# Tuning a minibinder against a (2Fe-2S)-binding protein

The starting design is a 65-residue minibinder, and its target is a (2Fe-2S)-binding protein from Pseudomonadota. All structures and binding outcomes here are computed rather than measured.

Target sequence: MRDFQYLCDIQEVQEDKATIVQIGKRSIGVFKLNDGSIHALLNLCPHKGAALCEGPVCGTTKETNDYEFEYIQRNEIIRCAWHGWEFDIKTGEFIVDRKIKARKFLTEIKNQKVYIKLSS

Starting binder: GRSSSEYTKFIAYKLDKDGNVIEEKKIRAKGIKKADADDFMRHASRYLAKTGNDYIEPDDNAEFV

Predicted structure:
């Protein structure tokens, strides 16, 4: 609760794309995932500084065997529009190399409002 | 049964420098909705490029979930 501030109303959060919210000097992408959970990422791609959260929300592809794949994490991946870098919305991790991360913030839901902890 | 209907069939292609198809491989993917097909093809194409394939597209008779 301490250091959380109001971000947006939960009904403003879209299911198939980020809802972009400006808070101070930061642009924040707010996501609602399939399980109803709310996540917030800085709208800045760590690769070359594109507006990460304005790209498409998608899934990712996992190779299960030789030339056999599974499409997983449907609506849990954000793809940067510039060079196609894909990040797990829940963790902020780049799917190719988990050491590279988009900036993720803690959120809380109270009384139909989304709160964010920018120091998180 | 219906286990084969769980998979969507795609073809991956390798092109030469002039854009001619020099190799094709059949692939399949589980859990592909029609709305996800373009994203799957783009994502999978990037991985396949590391192995020498340049793009993929649905098989002529591809079925989606």
């Amino acid at each position: 609760m301490r250091d959380f501030q109001y971000l947006c109303d939960i009904q403003e959060v879209q299911e198939d794309k980020a809802t972009i919210v400006q808070i101070g000097k930061r642009s924040i992408g707010v996501f609602k995932l399939n399980d109803g959970s709310i996540h917030a990422l800085l709208n800045l791609c760590p690769h070359k500084g594109a507006a990460l959260c304005e790209g498409p929300v998608c899934g990712t592809t996992k190779e299960t065997n030789d030339y056999e794949f599974e499409y997983i994490q449907r609506n849990e991946i954000i793809r940067c529009a510039w060079h196609g870098w894909e990040f797990d919305i829940k963790t902020g991790e780049f799917i190719v190399d988990r050491k590279i991360k988009a900036r993720k913030f803690l959120t809380e839901i109270k009384n139909q409002k989304v709160y964010i902890k920018l120091s998180s | 049964g219906r286990s084969s209907s769980e998979y969507t069939k795609f073809i991956a292609y390798k092109l030469d420098k002039d854009g001619n198809v020099i190799e094709e491989k059949k692939i399949r993917a589980k859990g592909i909705k029609k709305a996800d097909a373009d994203d799957f093809m783009r994502h999978a194409s990037r991985y396949l490029a590391k192995t020498g394939n340049d793009y993929i597209e649905p098989d002529d008779n591809a079925e989606f979930v």

The binder's second strand pairs with the target backbone, R28 and K30 hydrogen bonding along target Y67, F69 and Y71. Its first helix lies alongside: F40 rests on target T61 and F69, while D36 and D39 form salt bridges with target R74 and R79, respectively.

Each variant swaps binder residues in the running best, initially this design.

## 1. Positions 25 and 27

Problem: What happens with K to S at position 25 and I to V at position 27?

Solution: The variant ranks lower. Both original strand residues touch target Y67, and I27 also meets target F69. Shorter side chains may cover these rings less well, but the variant cannot be placed reliably.

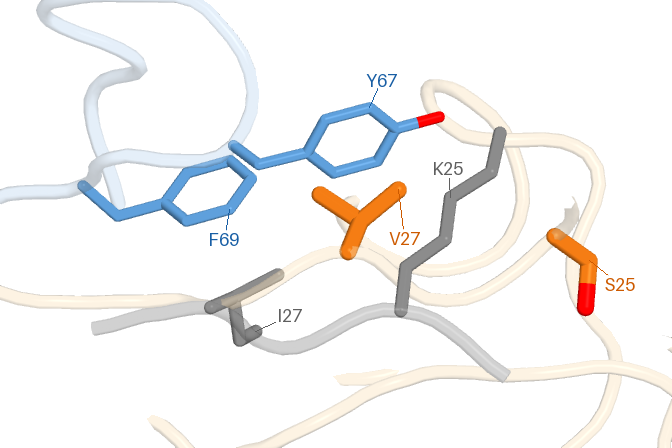
S25 and V27 overlaid on the earlier pose near target Y67 and F69, with old side chains gray, new ones orange and target residues blue. Only one of the repeated predictions is pictured each time, with dashes for its possible hydrogen bonds; the description keeps to bonds found in a majority of the models.

## 2. Positions 30 and 36

Problem: How do K to Y at position 30 and D to P at position 36 fare?

Solution: Binding is less likely, by the model, and no dependable pose emerges. Proline removes the charge that pairs with target R74 and could distort the helix, though the strand swap may also contribute.

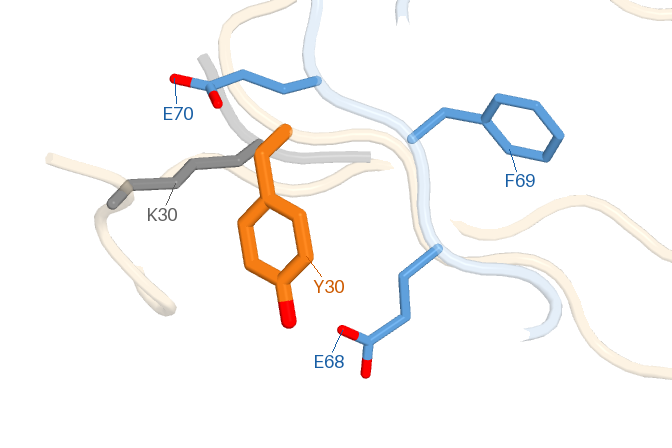
K to Y at position 30, near target E68, F69 and E70.

## 3. Position 48

Problem: What does L to S at position 48 do?

Solution: It ranks higher and becomes the running best. In the helix, leucine touches target Y67, whereas serine meets target F69. Binder K50 gains a salt bridge to target D66, and binder R46 a hydrogen bond to target H83's backbone. These may outweigh binder K25's lost hydrogen bond to target Y67.

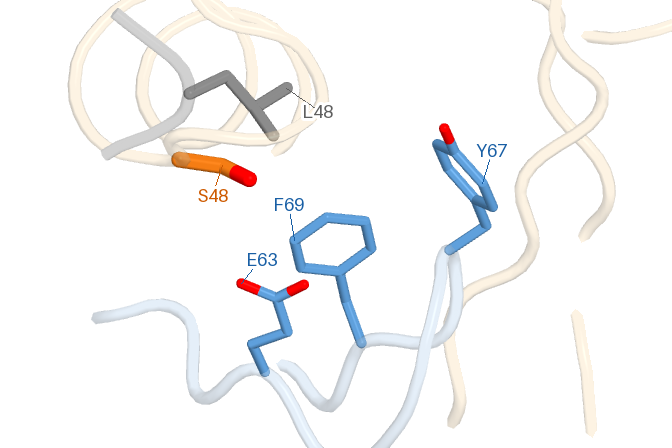
L to S at position 48, near target E63, Y67 and F69.

## 4. Position 43

Problem: What follows from H to S at position 43?

Solution: The variant is predicted to bind more tightly, and the swap stays. Like histidine, serine hydrogen bonds to target E86, but it also bonds to target T61's side chain and backbone. Binder R46 gains bonds to target T60 and T61, although two to target Y71 disappear elsewhere. The smaller residue may let the helix settle closer.

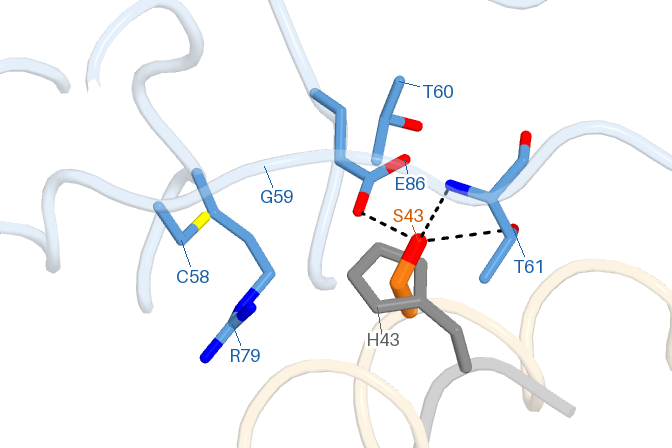
H to S at position 43, near target T60, T61 and E86.

## 5. Position 43

Problem: And S to V at position 43?

Solution: It ranks far worse, with no trustworthy placement. Valine lacks the hydroxyl for bonding to target T61 and E86, and its branched side chain may crowd this polar spot.

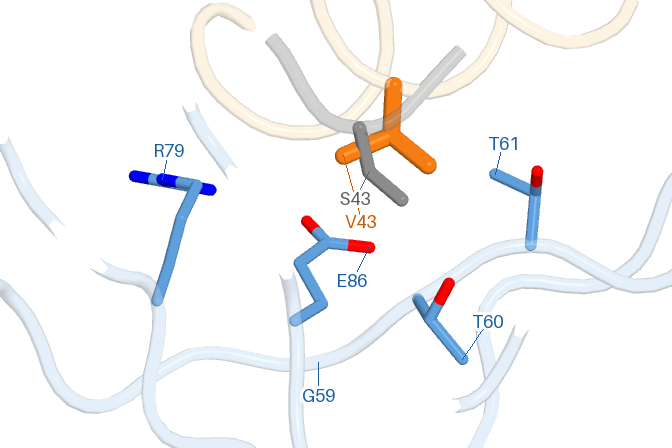
S to V at position 43, near target T61, R79 and E86.

## 6. Positions 26 and 28

Problem: What comes of K to M at position 26 and R to K at position 28?

Solution: The pair is expected to reduce affinity sharply. K26 only grazes target Y67, and methionine finds no lasting contact. K28 preserves the strand pairing but loses the salt bridge to target E68. Neighboring I27 and A29 lose aromatic contacts, suggesting a less snug strand.

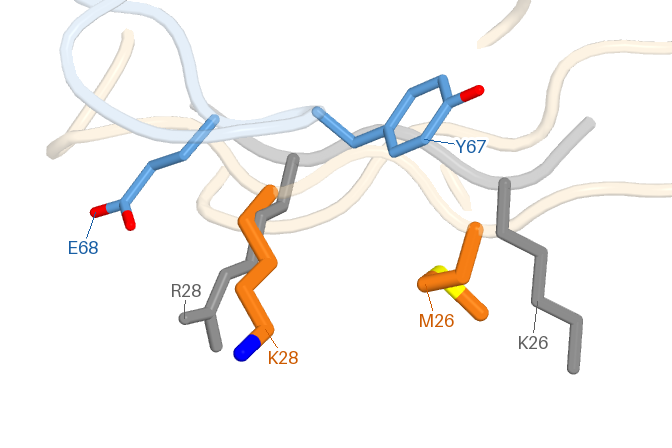
The swaps to M26 and K28, near target Y67 and E68.

## 7. Positions 7 and 25

Problem: How about Y to R at position 7 and K to G at position 25?

Solution: Predicted binding is much weaker. On the first strand, R7 trades tyrosine's hydrogen bond and packing with target E68 for a salt bridge. G25 loses contact with target Y67, and glycine may loosen the second strand. Either swap could be responsible.

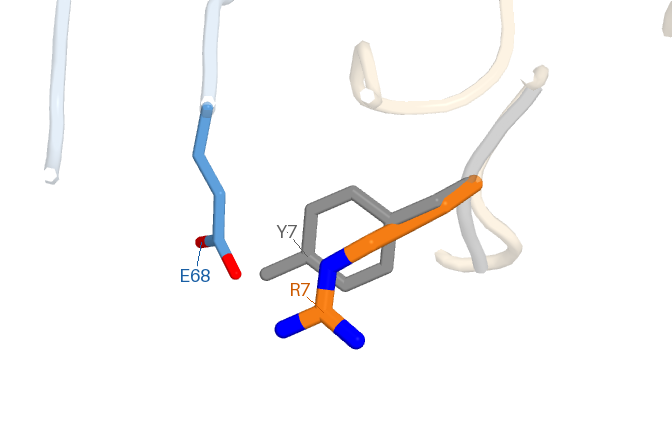
Y to R at position 7, near target E68.

## 8. Position 28

Problem: What does R to K at position 28 do alone?

Solution: It ranks lower. Lysine keeps the backbone pairing and, this time, the salt bridge to target E68, while binder Y47 loses contact with target E63. Arginine's broader charged group may fit better, but the local contacts don't explain the drop.

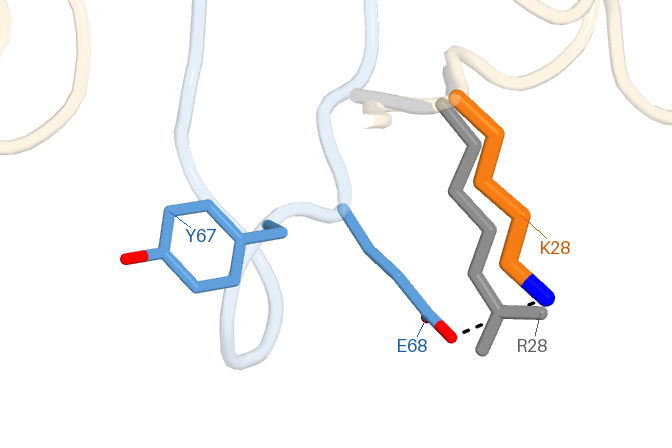
R to K at position 28, near target Y67 and E68.

## 9. Positions 43 and 47

Problem: Where do S to N at position 43 and Y to R at position 47 lead?

Solution: This variant is far less likely to bind, by the model. Both old helix residues hydrogen bond to target T61's backbone. Instead, N43 leans on target R79, and R47 turns to target E86 and I95. Binder R46 also loses its bonds to target T60 and T61, suggesting that the whole network suffers.

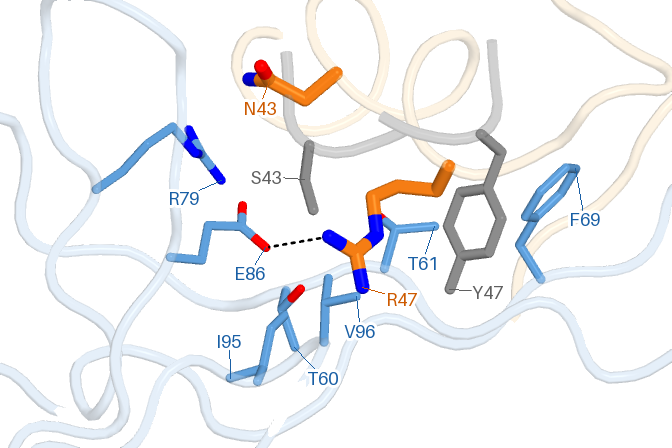
The swaps to N43 and R47, near target T61, R79, E86 and I95.

## 10. Positions 28 and 50

Problem: What if R to K at position 28 accompanies K to G at position 50?

Solution: The combination ranks far lower. Position 28 loses its salt bridge to target E68, and position 50 those to target E63 and D66. Releasing this acidic stretch from both strand and helix may compound the cost.

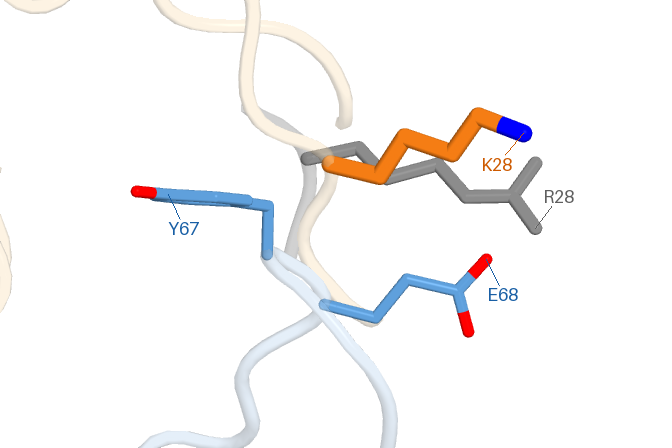
R to K at position 28, beside target Y67 and E68.

## 11. Positions 29 and 46

Problem: What is the effect of A to L at position 29 and R to E at position 46?

Solution: A large loss of affinity is expected, and the pose is uncertain. R46 forms a salt bridge with target E86, which glutamate would probably repel. Leucine may also be too bulky where A29 meets target F69.

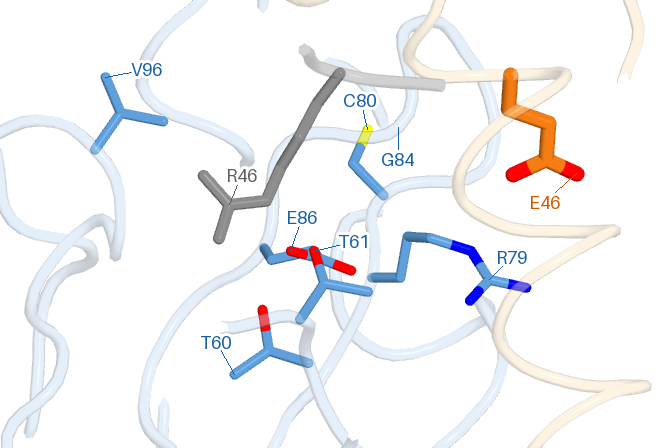
R to E at position 46, overlaid on the earlier pose near target T60, T61 and E86.

## 12. Position 50

Problem: How does K to G at position 50 fare alone?

Solution: The ranking is about the same, and the running best keeps K50. Glycine gives up the salt bridges to target E63 and D66, so they appear dispensable here. Variant 10's drop therefore probably reflects K28 or the combination.

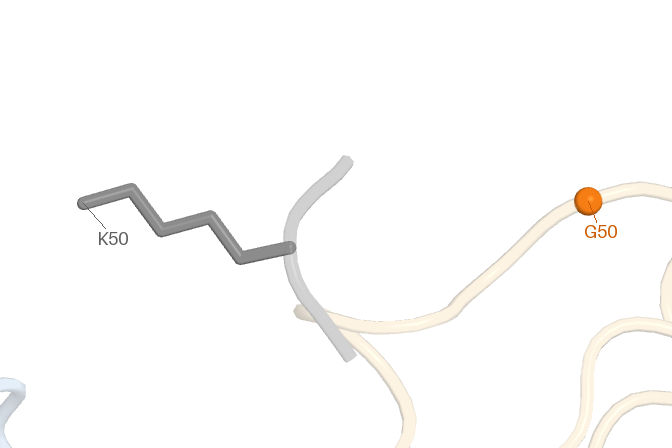
K to G at position 50, with the old binder overlaid on the new pose.

## 13. Positions 48 and 51

Problem: What about S to L at position 48 and T to K at position 51?

Solution: Predicted to bind much more tightly, this becomes the running best. Neither old residue holds a steady target contact by now. L48 lies against target Y67 and F69, while K51 touches target Y67 and takes over binder K50's salt bridges to target E63 and D66. Since serine outranks leucine in variant 3, either leucine's value depends on its neighbors or K51 supplies the gain.

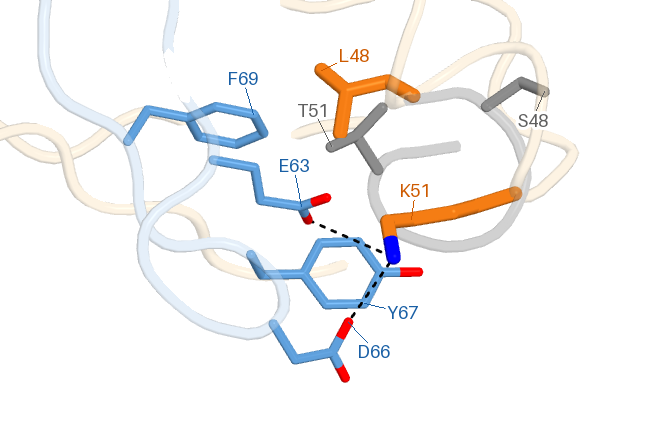
L48 and K51 near target E63, D66, Y67 and F69, with the old binder overlaid on the new pose.

## 14. Positions 43 and 47

Problem: What results from S to A at position 43 and Y to F at position 47?

Solution: The variant ranks far worse. Each swap removes a hydroxyl. F47 keeps tyrosine's packing but loses the bond to target T61's backbone, and A43 merely brushes target T61 and E86. The hydrogen bonds seem important, though their separate contributions are unknown.

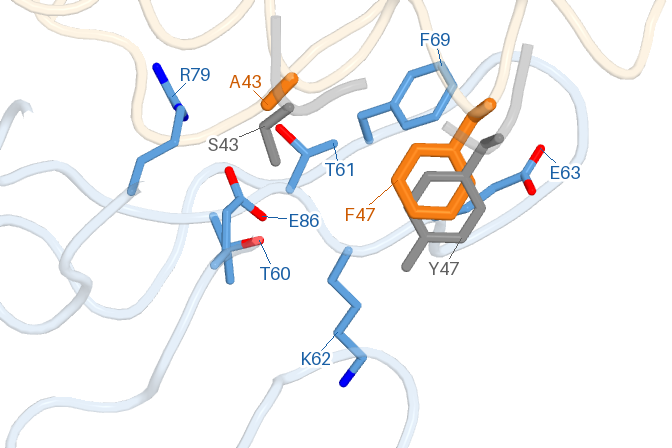
The swaps to A43 and F47, near target T61, E63, F69 and E86.

## 15. Positions 27 and 36

Problem: How do I to V at position 27 and D to E at position 36 compare?

Solution: They are expected to enhance affinity, and both carry forward. V27 leaves target Y67 but still touches target F69, while E36 retains aspartate's contacts with target Y71 and R74. Binder G31's backbone gains a bond to target R74, and binder A44 meets target F69. The binder may sit better, though neither swap can be credited alone.

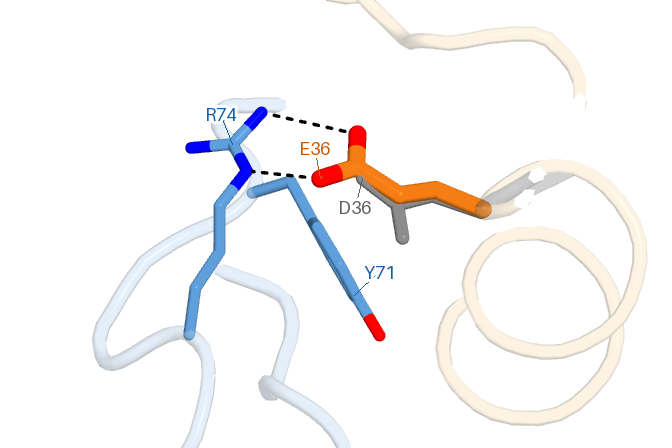
D to E at position 36, near target Y71 and R74.

## 16. Positions 30 and 51

Problem: What do K to R at position 30 and K to N at position 51 bring?

Solution: The pair is predicted to bind more weakly. R30 reproduces lysine's contacts, including the salt bridge to target E70. Neutral N51 still touches target Y67 but loses the bridges to target E63 and D66, the likelier cause.

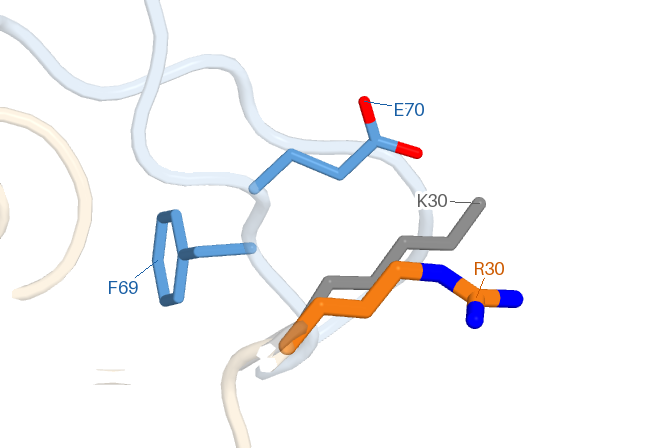
K to R at position 30, near target F69 and E70.

## What this target wants

The overall best is variant 15, which ranks far higher than the start and has a confidently predicted interface. It carries V27, E36, S43 and K51, with position 48 back to leucine.

Final binder: GRSSSEYTKFIAYKLDKDGNVIEEKKVRAKGIKKAEADDFMRSASRYLAKKGNDYIEPDDNAEFV

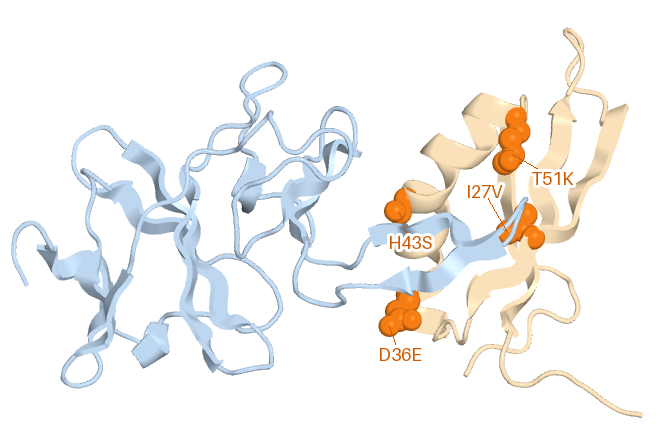
The final complex, with the target pale blue, the binder pale orange and side chains that differ from the start as orange spheres.

The predictions favor a binder strand paired with the backbone of target Y67 and F69, with arginine at 28 facing target E68 and a positive residue at 30 facing target E70. Nonpolar side chains at binder positions 27, 29, 40, 44 and 48 surround target F69.

On the helix, they favor a small hydroxyl side chain at 43, joined by Y47 and R46 in hydrogen bonding around target T61. Acidic residues at 36 and 39 complement target R74 and R79, and lysine at 51 reaches target E63 and D66.

They disfavor valine or histidine at 43 and lysine at 28. Paired swaps also caution, less conclusively, against removing the hydroxyls at 43 and 47, reversing the charge at 46, neutralizing 51, shortening 25 or putting proline at 36.